Student: The target is a bacterial SCP orthologue domain-containing protein from Streptosporangiales.

Target sequence: MASLSPAARRRLAALRSALDEQLAALGEPPYAGPGHPAAALTACVQALLRAQRRGLAPHRPGVKAAVRATLAELASRYPGQAVEVRVPPYGAVQCFPGPRHTRGTPPNVVETDPLTWLALVTGDLTWADAVSSHRVSASGARADLSPALPLWSPPHEAPLHGTGTGDSR

Starting minibinder: GSFIIPRDPLLPPSILRAFDKEYGVKIKIDGKNLIVDYDPKTFTPELKQELLDDMEYFAKYHQ

Computed backbone of the complex, before any changes:
């Protein structure tokens, strides 16, 4: 679609470049799927997580782009100021309707690392497992992202031999 | 090498440690400032600009 702003087109080009770099590191051909931003982002996150599962260093520019894009999607889908989600060093958003934090009450904060965040987005890691294994820090009575996670419905992907993703606990 | 930037309260110590790890620097809080210590052999002007941009980006999303 020709509705993307020049800035959005630059972000998409950077994302596509990062995706292809990650695929090359995995020994896979360049991305040949749909070119629109959501498809490219999904493919990028999946390639980053695949690299992690194989013990390869995920492509850092890809991780940054993916974290920022998925946080923006969370805030867009669940607008509000009740909970702050932090994925340092790349970004943070506020989400969920409800009373915003006021002076004299503890803030509702979720904090996690970039690859844990991406695994939560895809559903490779559940919210409950992330909290119980201390991969997420959730502080405050309302700091619960389970209603929003996974952020994505899985595609018609069936990990025919996807035992590794289910055993990350 | 080192340089100094103003401290941003939206970047508390736990967040600053993530920047340390990602960029291979050591960020110290000194009153109202941050002192960023870096190894000139590995920390390029491009990485410095990226660090500053990412710190600004992170702080902006707290709004």
């Amino acid at each position: 679609m020709a509705s993307l702003s020049p800035a959005a087109r630059r972000r998409l080009a950077a994302l596509r470049s990062a995706l292809d770099e990650q695929l090359a590191a995995l020994g896979e051909p360049p991305y040949a799927g749909p070119g629109h931003p959501a498809a490219a982002l999904t493919a990028c996150v999946q390639a980053l997580l695949r690299a992690q599962r194989r013990g390869l260093a995920p492509h850092r520019p890809g991780v940054k782009a993916a974290v920022r894009a998925t946080l923006a999607e969370l805030a867009s889908r669940y607008p509000g100021q009740a909970v702050e989600v932090r994925v340092p060093p790349y970004g943070a958003v506020q989400c969920f309707p409800g009373p915003r934090h006021t002076r004299g009450t503890p803030p509702n904060v979720v904090e996690t690392d970039p690859l844990t965040w991406l695994a939560l987005v895809t559903g490779d890691l559940t919210w409950a497992d992330a909290v119980s294994s201390h991969r997420v820090s959730a502080s405050g009575a309302r700091a619960d992202l389970s209603p929003a996670l996974p952020l994505w419905s899985p595609p018609h992907e069936a990990p025919l031999h996807g035992t590794g993703t289910g055993d990350s606990r | 090498g080192s340089f100094i930037i103003p401290r941003d309260p939206l970047l508390p110590p736990s967040i600053l440690r993530a920047f340390d790890k990602e960029y291979g620097v050591k960020i110290k809080i000194d009153g109202k400032n941050l002192i960023v210590d870096y190894d000139p052999k590995t920390f390029t002007p491009e990485l410095k600009q990226e660090l500053l941009d990412d710190m600004e980006y992170f702080a902006k999303y707290h709004q």

Tutor: Every structure and effect on binding here is a computed prediction, not a measurement.

Student: The first step pairs p.Glu22Val with p.Phe58Ile. In binder helix 1, Glu22 salt-bridges target Arg60, lies against Pro89 and hydrogen-bonds to Tyr90. In helix 2, Phe58 covers target Pro88, Pro89, Gly91 and Ala92. Is binding better or worse?

Tutor: Predicted binding improves, so this becomes the parent, the design that further edits build on. Val22 keeps only target Pro89, and Ile58 lets go of Ala92. Binder Ser14 gains a hydrogen bond to target Glu111, and binder Asp54 settles against target Lys64. Compact hydrophobic side chains may suit this proline loop, though neither edit can take sole credit.

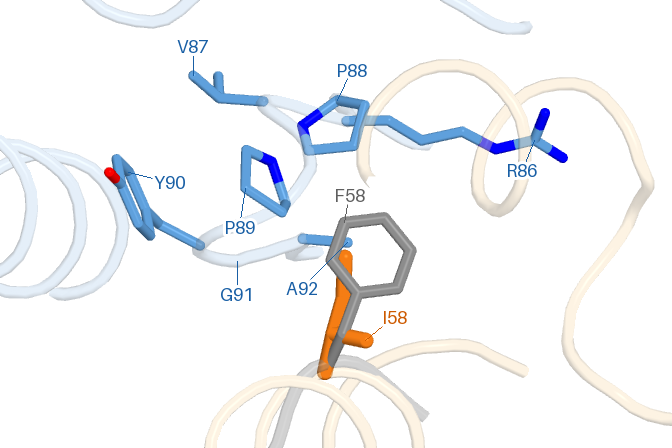
Edit p.Phe58Ile beside target Pro88, Pro89 and Gly91, with the old side chain gray, the new orange and target residues blue. Dashes in these pictures mark polar contacts in a single prediction; the text goes by what most predictions agree on, which may be fewer bonds.

Student: What follows from p.Tyr57Arg? This helix 2 tyrosine rests on target Arg68, Tyr90 and Gly91.

Tutor: Greatly reduced predicted binding. Arg57 still meets target Arg68, but their positive charges probably repel.

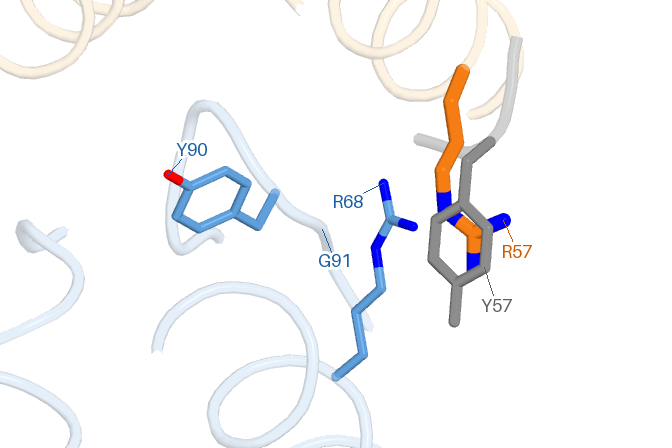
Edit p.Tyr57Arg with target Arg68, Tyr90 and Gly91.

Student: How would affinity compare with p.Glu50Arg? In helix 2, Glu50 just grazes target Arg60 and Lys64.

Tutor: Expected affinity is far below the parent's. No reliable pose emerges, but a positive charge plausibly clashes with that basic patch.

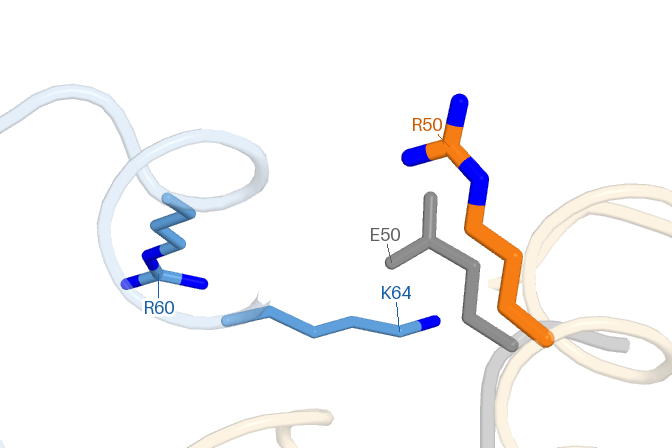
Edit p.Glu50Arg with target Arg60 and Lys64.

Student: Does p.Val22Leu with p.Gln63Thr bind more tightly? Val22 touches target Pro89, while the binder's terminal Gln63 has no steady partner.

Tutor: No, modelled binding is weaker. Leu22 reaches target Arg60, Pro89 and Tyr90, and Thr63 brushes target Glu84, but binder Asp54 loses its packing against target Lys64. Leucine may fit less well, though its effect isn't isolated.

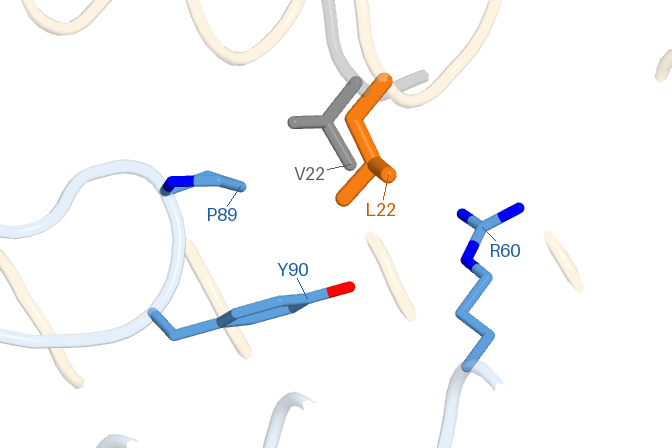
Edit p.Val22Leu with target Arg60, Pro89 and Tyr90.

Student: How do p.Ser14Leu and p.Leu47Trp together alter recognition? Ser14 in helix 1 hydrogen-bonds to target Glu111, and Leu47 in helix 2 skims target Arg60.

Tutor: Predicted recognition worsens sharply, and the binder's placement is uncertain. Losing serine's hydroxyl or adding tryptophan's bulk could be responsible.

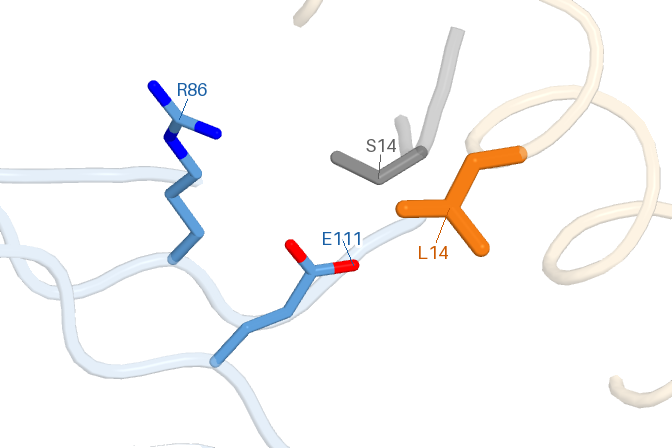
Edit p.Ser14Leu with target Arg86 and Glu111.

Student: Is p.Phe19Ala with p.Glu50Lys better or worse? Phe19 in helix 1 leans on target Pro89, and Glu50 borders the target's basic patch.

Tutor: Much worse in the prediction, with no dependable pose. Removing a hydrophobic ring and reversing a charge might each hurt.

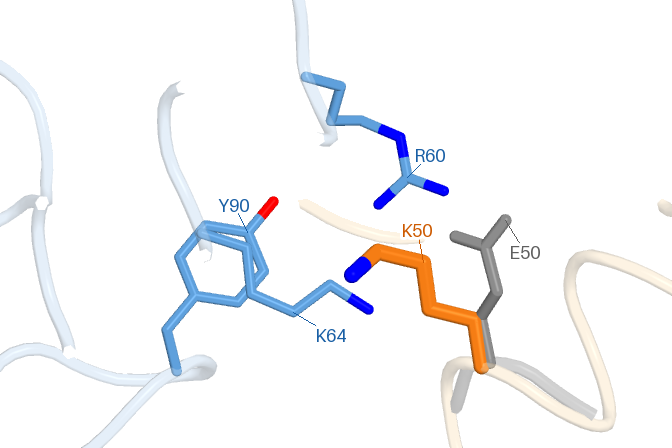
Edit p.Glu50Lys, laid onto the parent's pose, with target Arg60, Lys64 and Tyr90.

Student: What is the consequence of p.Val22Asp, replacing the valine against target Pro89?

Tutor: Reduced predicted binding, even though Asp22 salt-bridges target Arg60 and hydrogen-bonds to Tyr90. Binder Asp54 again loses its packing on target Lys64. The new polar bonds may not repay the cost of stripping water from a carboxylate.

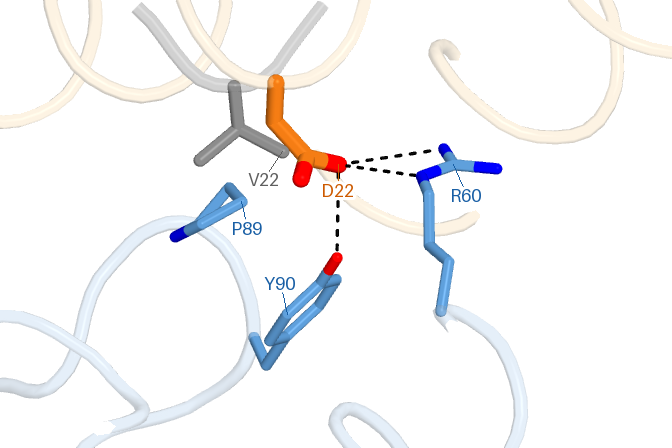
Edit p.Val22Asp with target Arg60, Pro89 and Tyr90.

Student: Imagine p.Phe19Tyr, at the contact with target Pro89, plus p.Glu50Asp, near target Arg60 and Lys64. How does affinity compare?

Tutor: Computed affinity is far lower, and no trustworthy pose shows why. Both edits look conservative, but an added hydroxyl or a shorter acid could upset the fit.

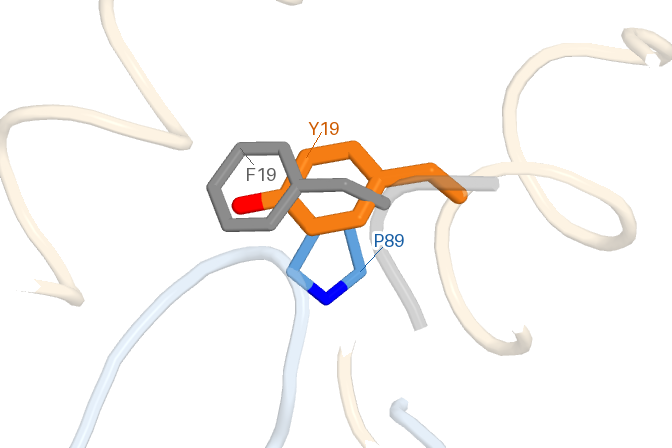
Edit p.Phe19Tyr with target Pro89.

Student: Does p.Ala18Ser with p.Val22Thr tighten binding? These helix 1 residues sit on target Pro88 and Pro89, respectively.

Tutor: No, predicted binding is essentially unchanged, and the parent stays. Both contacts persist, probably because serine is small and threonine shares valine's branched shape.

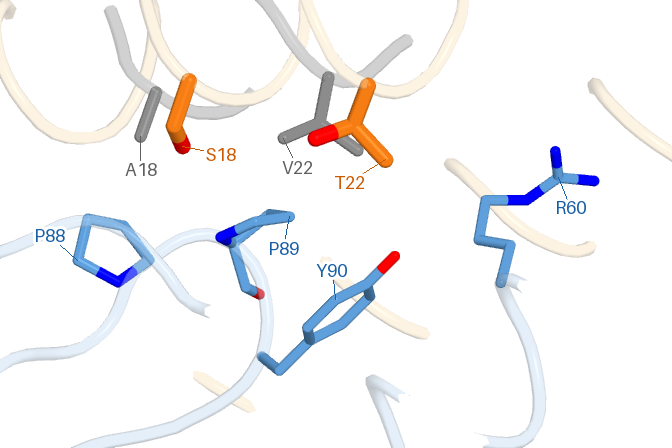
Edits p.Ala18Ser and p.Val22Thr with target Pro88 and Pro89.

Student: How does p.Gln63Arg affect recognition, given that Gln63 has no lasting target contact?

Tutor: Modelled recognition is about the same, and the edit isn't kept. Arginine finds no stable partner either.

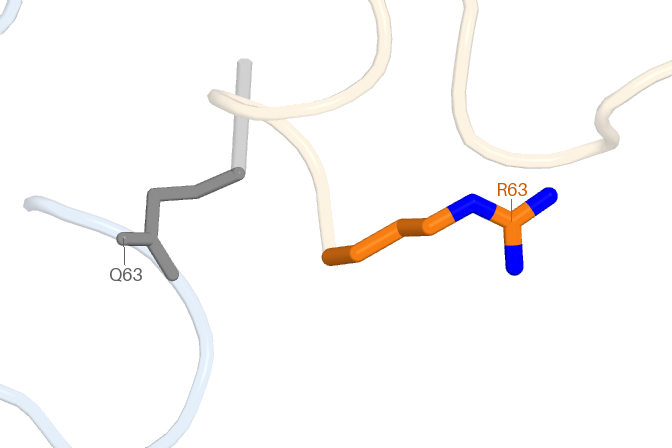
Edit p.Gln63Arg, with the old binder laid onto the new pose and no target residue close enough to draw.

Student: The next step is p.His62Leu, where the helix 2 histidine hydrogen-bonds to target Glu84. Better or worse?

Tutor: Far better predicted binding, making this the parent. Leu62 lies against target Arg86, and backbone hydrogen bonds appear from binder Tyr61 to target Gln94 and from binder Gln63 to target Glu84. Leucine may suit the hydrocarbon part of arginine, seating the helix end on the target's strands.

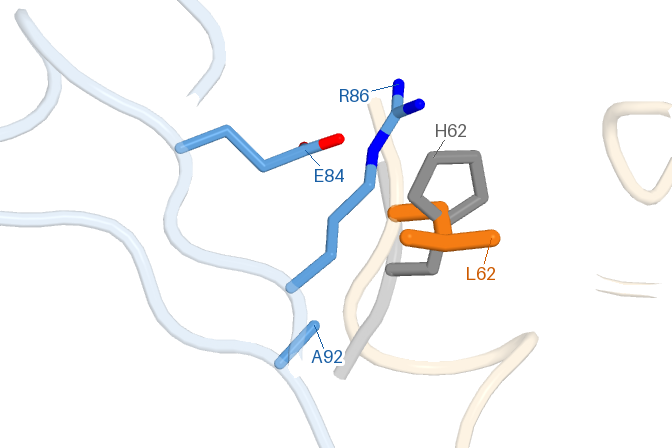
Edit p.His62Leu with target Glu84, Arg86 and Ala92.

Student: What comes of p.Leu62Val, shortening the side chain that rests on target Arg86?

Tutor: Essentially unaltered predicted binding, so leucine stays. Val62 only brushes target Glu84, Arg86 and Ala92, suggesting that nonpolar character matters more here than reach.

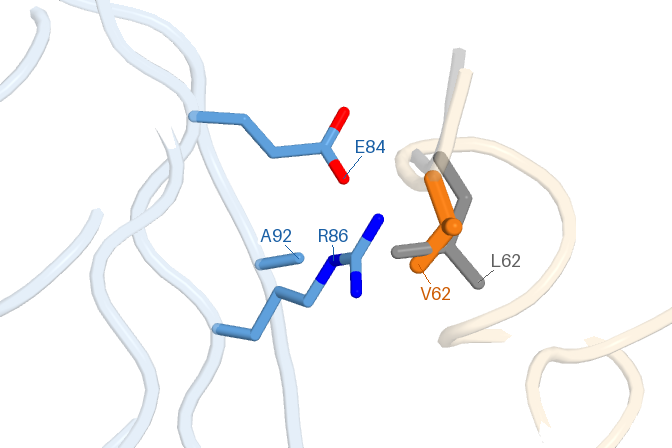
Edit p.Leu62Val with target Glu84, Arg86 and Ala92.

Student: How would affinity change with p.Pro12Thr and p.Tyr61Ala? Pro12, in a binder loop, grazes target Arg86. Tyr61 in helix 2 touches target Ala92 and makes that backbone bond to Gln94.

Tutor: Expected affinity is higher, and both edits enter the parent. Thr12 and Ala61 preserve those contacts. Binder Leu62 now also meets target Glu84 and Ala92, while binder Gln63 releases target Glu84 and Gln94. Dropping the ring may let the helix nestle closer, but the edits aren't tested separately.

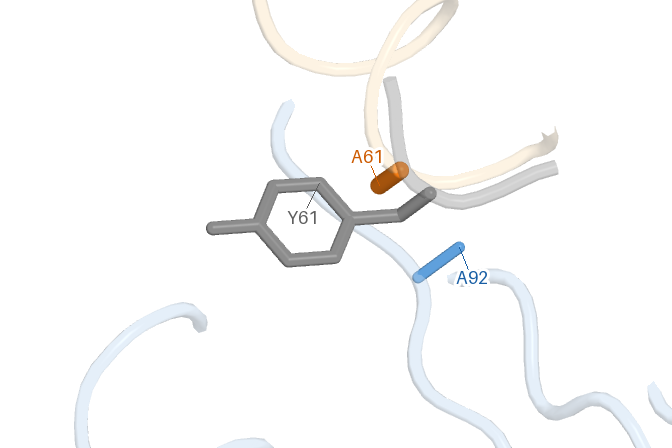
Edit p.Tyr61Ala with target Ala92.

Student: Is binding tighter with p.Asp54Thr and p.Leu62Asn? Asp54 in helix 2 salt-bridges target Lys64 and Arg68, and Leu62 covers target Glu84, Arg86 and Ala92.

Tutor: No, it is predicted to be much weaker. Thr54 trades the salt bridges for contact with target Pro89 and Tyr90, Asn62 hardly reaches leucine's partners, and binder Ala61 loses its bond to target Gln94. Lost charge pairing and lost packing could both contribute.

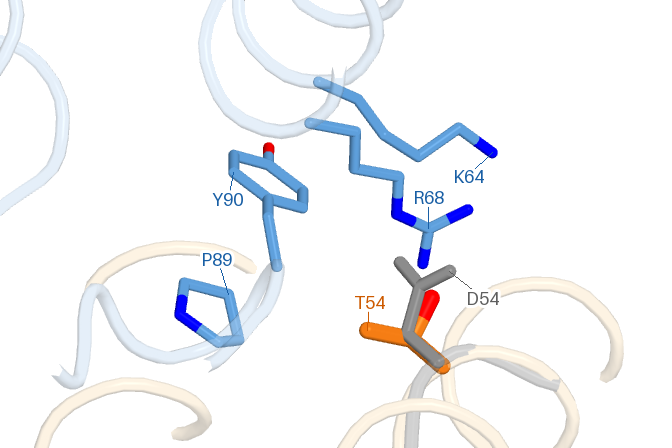
Edit p.Asp54Thr with target Lys64, Arg68, Pro89 and Tyr90.

Student: What happens to recognition with p.Glu50Asp and p.Ile58Pro? In this parent, Glu50 salt-bridges target Arg60, and Ile58 sits over target Pro88 and Gly91.

Tutor: Predicted recognition deteriorates greatly, leaving no convincing pose. Proline probably disrupts helix 2, and aspartate may be too short for the bridge.

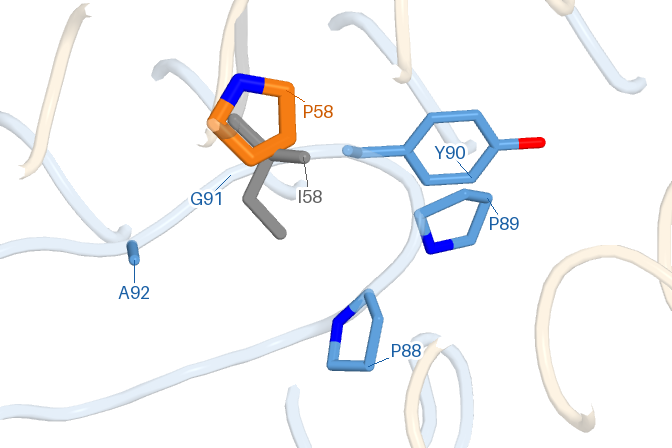
Edit p.Ile58Pro with target Pro88, Pro89 and Gly91.

Student: Is p.Ile15Asn with p.Tyr57Glu better or worse? Ile15 in helix 1 contacts target Pro88, and Tyr57 lies on target Arg68 and Gly91.

Tutor: Worse; modelled binding drops steeply. Asn15 keeps target Pro88 and hydrogen-bonds to Glu111, and Glu57 still touches target Arg68, but binder Leu62 leaves target Glu84. The polar replacements likely bury too little hydrophobic surface.

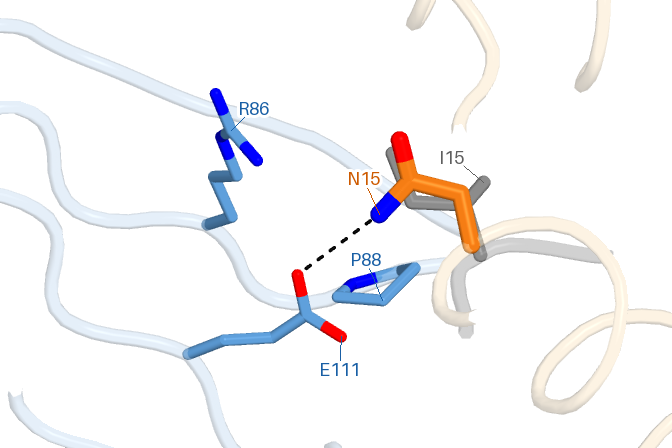
Edit p.Ile15Asn with target Arg86, Pro88 and Glu111.

Student: What results from p.Tyr23Ile with p.Leu47Arg? Tyr23 in helix 1 lightly touches target Arg60, Lys64, Pro89 and Tyr90, and Leu47 skims target Arg60.

Tutor: Reduced predicted binding, although binder Glu50 gains a salt bridge to target Lys64. Ile23 only grazes target Arg60, and Arg47 brings a positive charge near it, probably causing repulsion.

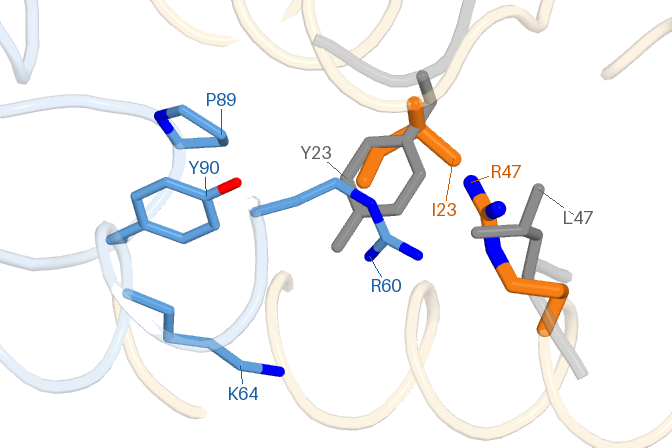
Edits p.Tyr23Ile and p.Leu47Arg with target Arg60, Lys64, Pro89 and Tyr90.

Student: Which design ranks highest overall?

Tutor: The one carrying p.Pro12Thr, p.Glu22Val, p.Phe58Ile, p.Tyr61Ala and p.His62Leu. It is predicted to bind far better than the start, with a confidently modelled interface.

Its sequence: GSFIIPRDPLLTPSILRAFDKVYGVKIKIDGKNLIVDYDPKTFTPELKQELLDDMEYIAKALQ

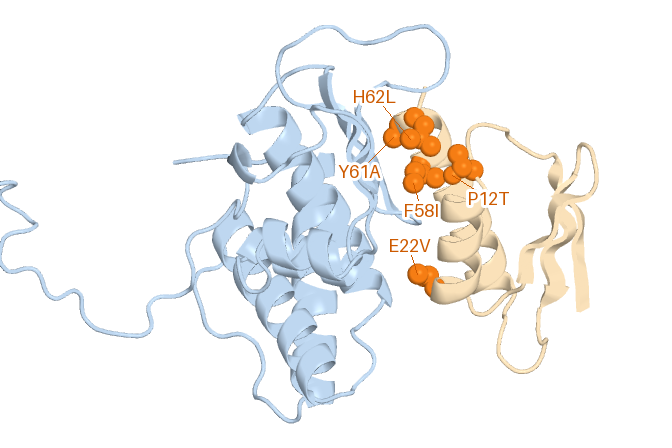
The whole final complex, with the target pale blue, the binder pale orange and side chains that differ from the start as orange spheres.

Student: So what does this target want from a binder?

Tutor: The predictions favor hydrophobic cover for the target's Pro88 and Pro89 loop, supplied by binder Ile15, Ala18, Phe19, Val22 and Ile58. Position 22 seems to suit a small branched side chain, and serine at 18 with threonine at 22 is tolerated. Nearby, binder Ser14 offers a hydrogen bond to target Glu111.

They also favor acids, binder Glu50 and Asp54, facing target Arg60, Lys64 and Arg68, with the ring of binder Tyr57 against Arg68. On the target's strands they prefer nonpolar leucine or valine at binder position 62, while alanine suffices at 61 for the backbone bond to target Gln94.

They disfavor positive charge facing the basic patch and aspartate at binder position 22. Paired edits also caution, less directly, against shortening Glu50, replacing Ser14, Phe19 or Asp54, making 15 or 62 polar, and putting proline in the middle of helix 2.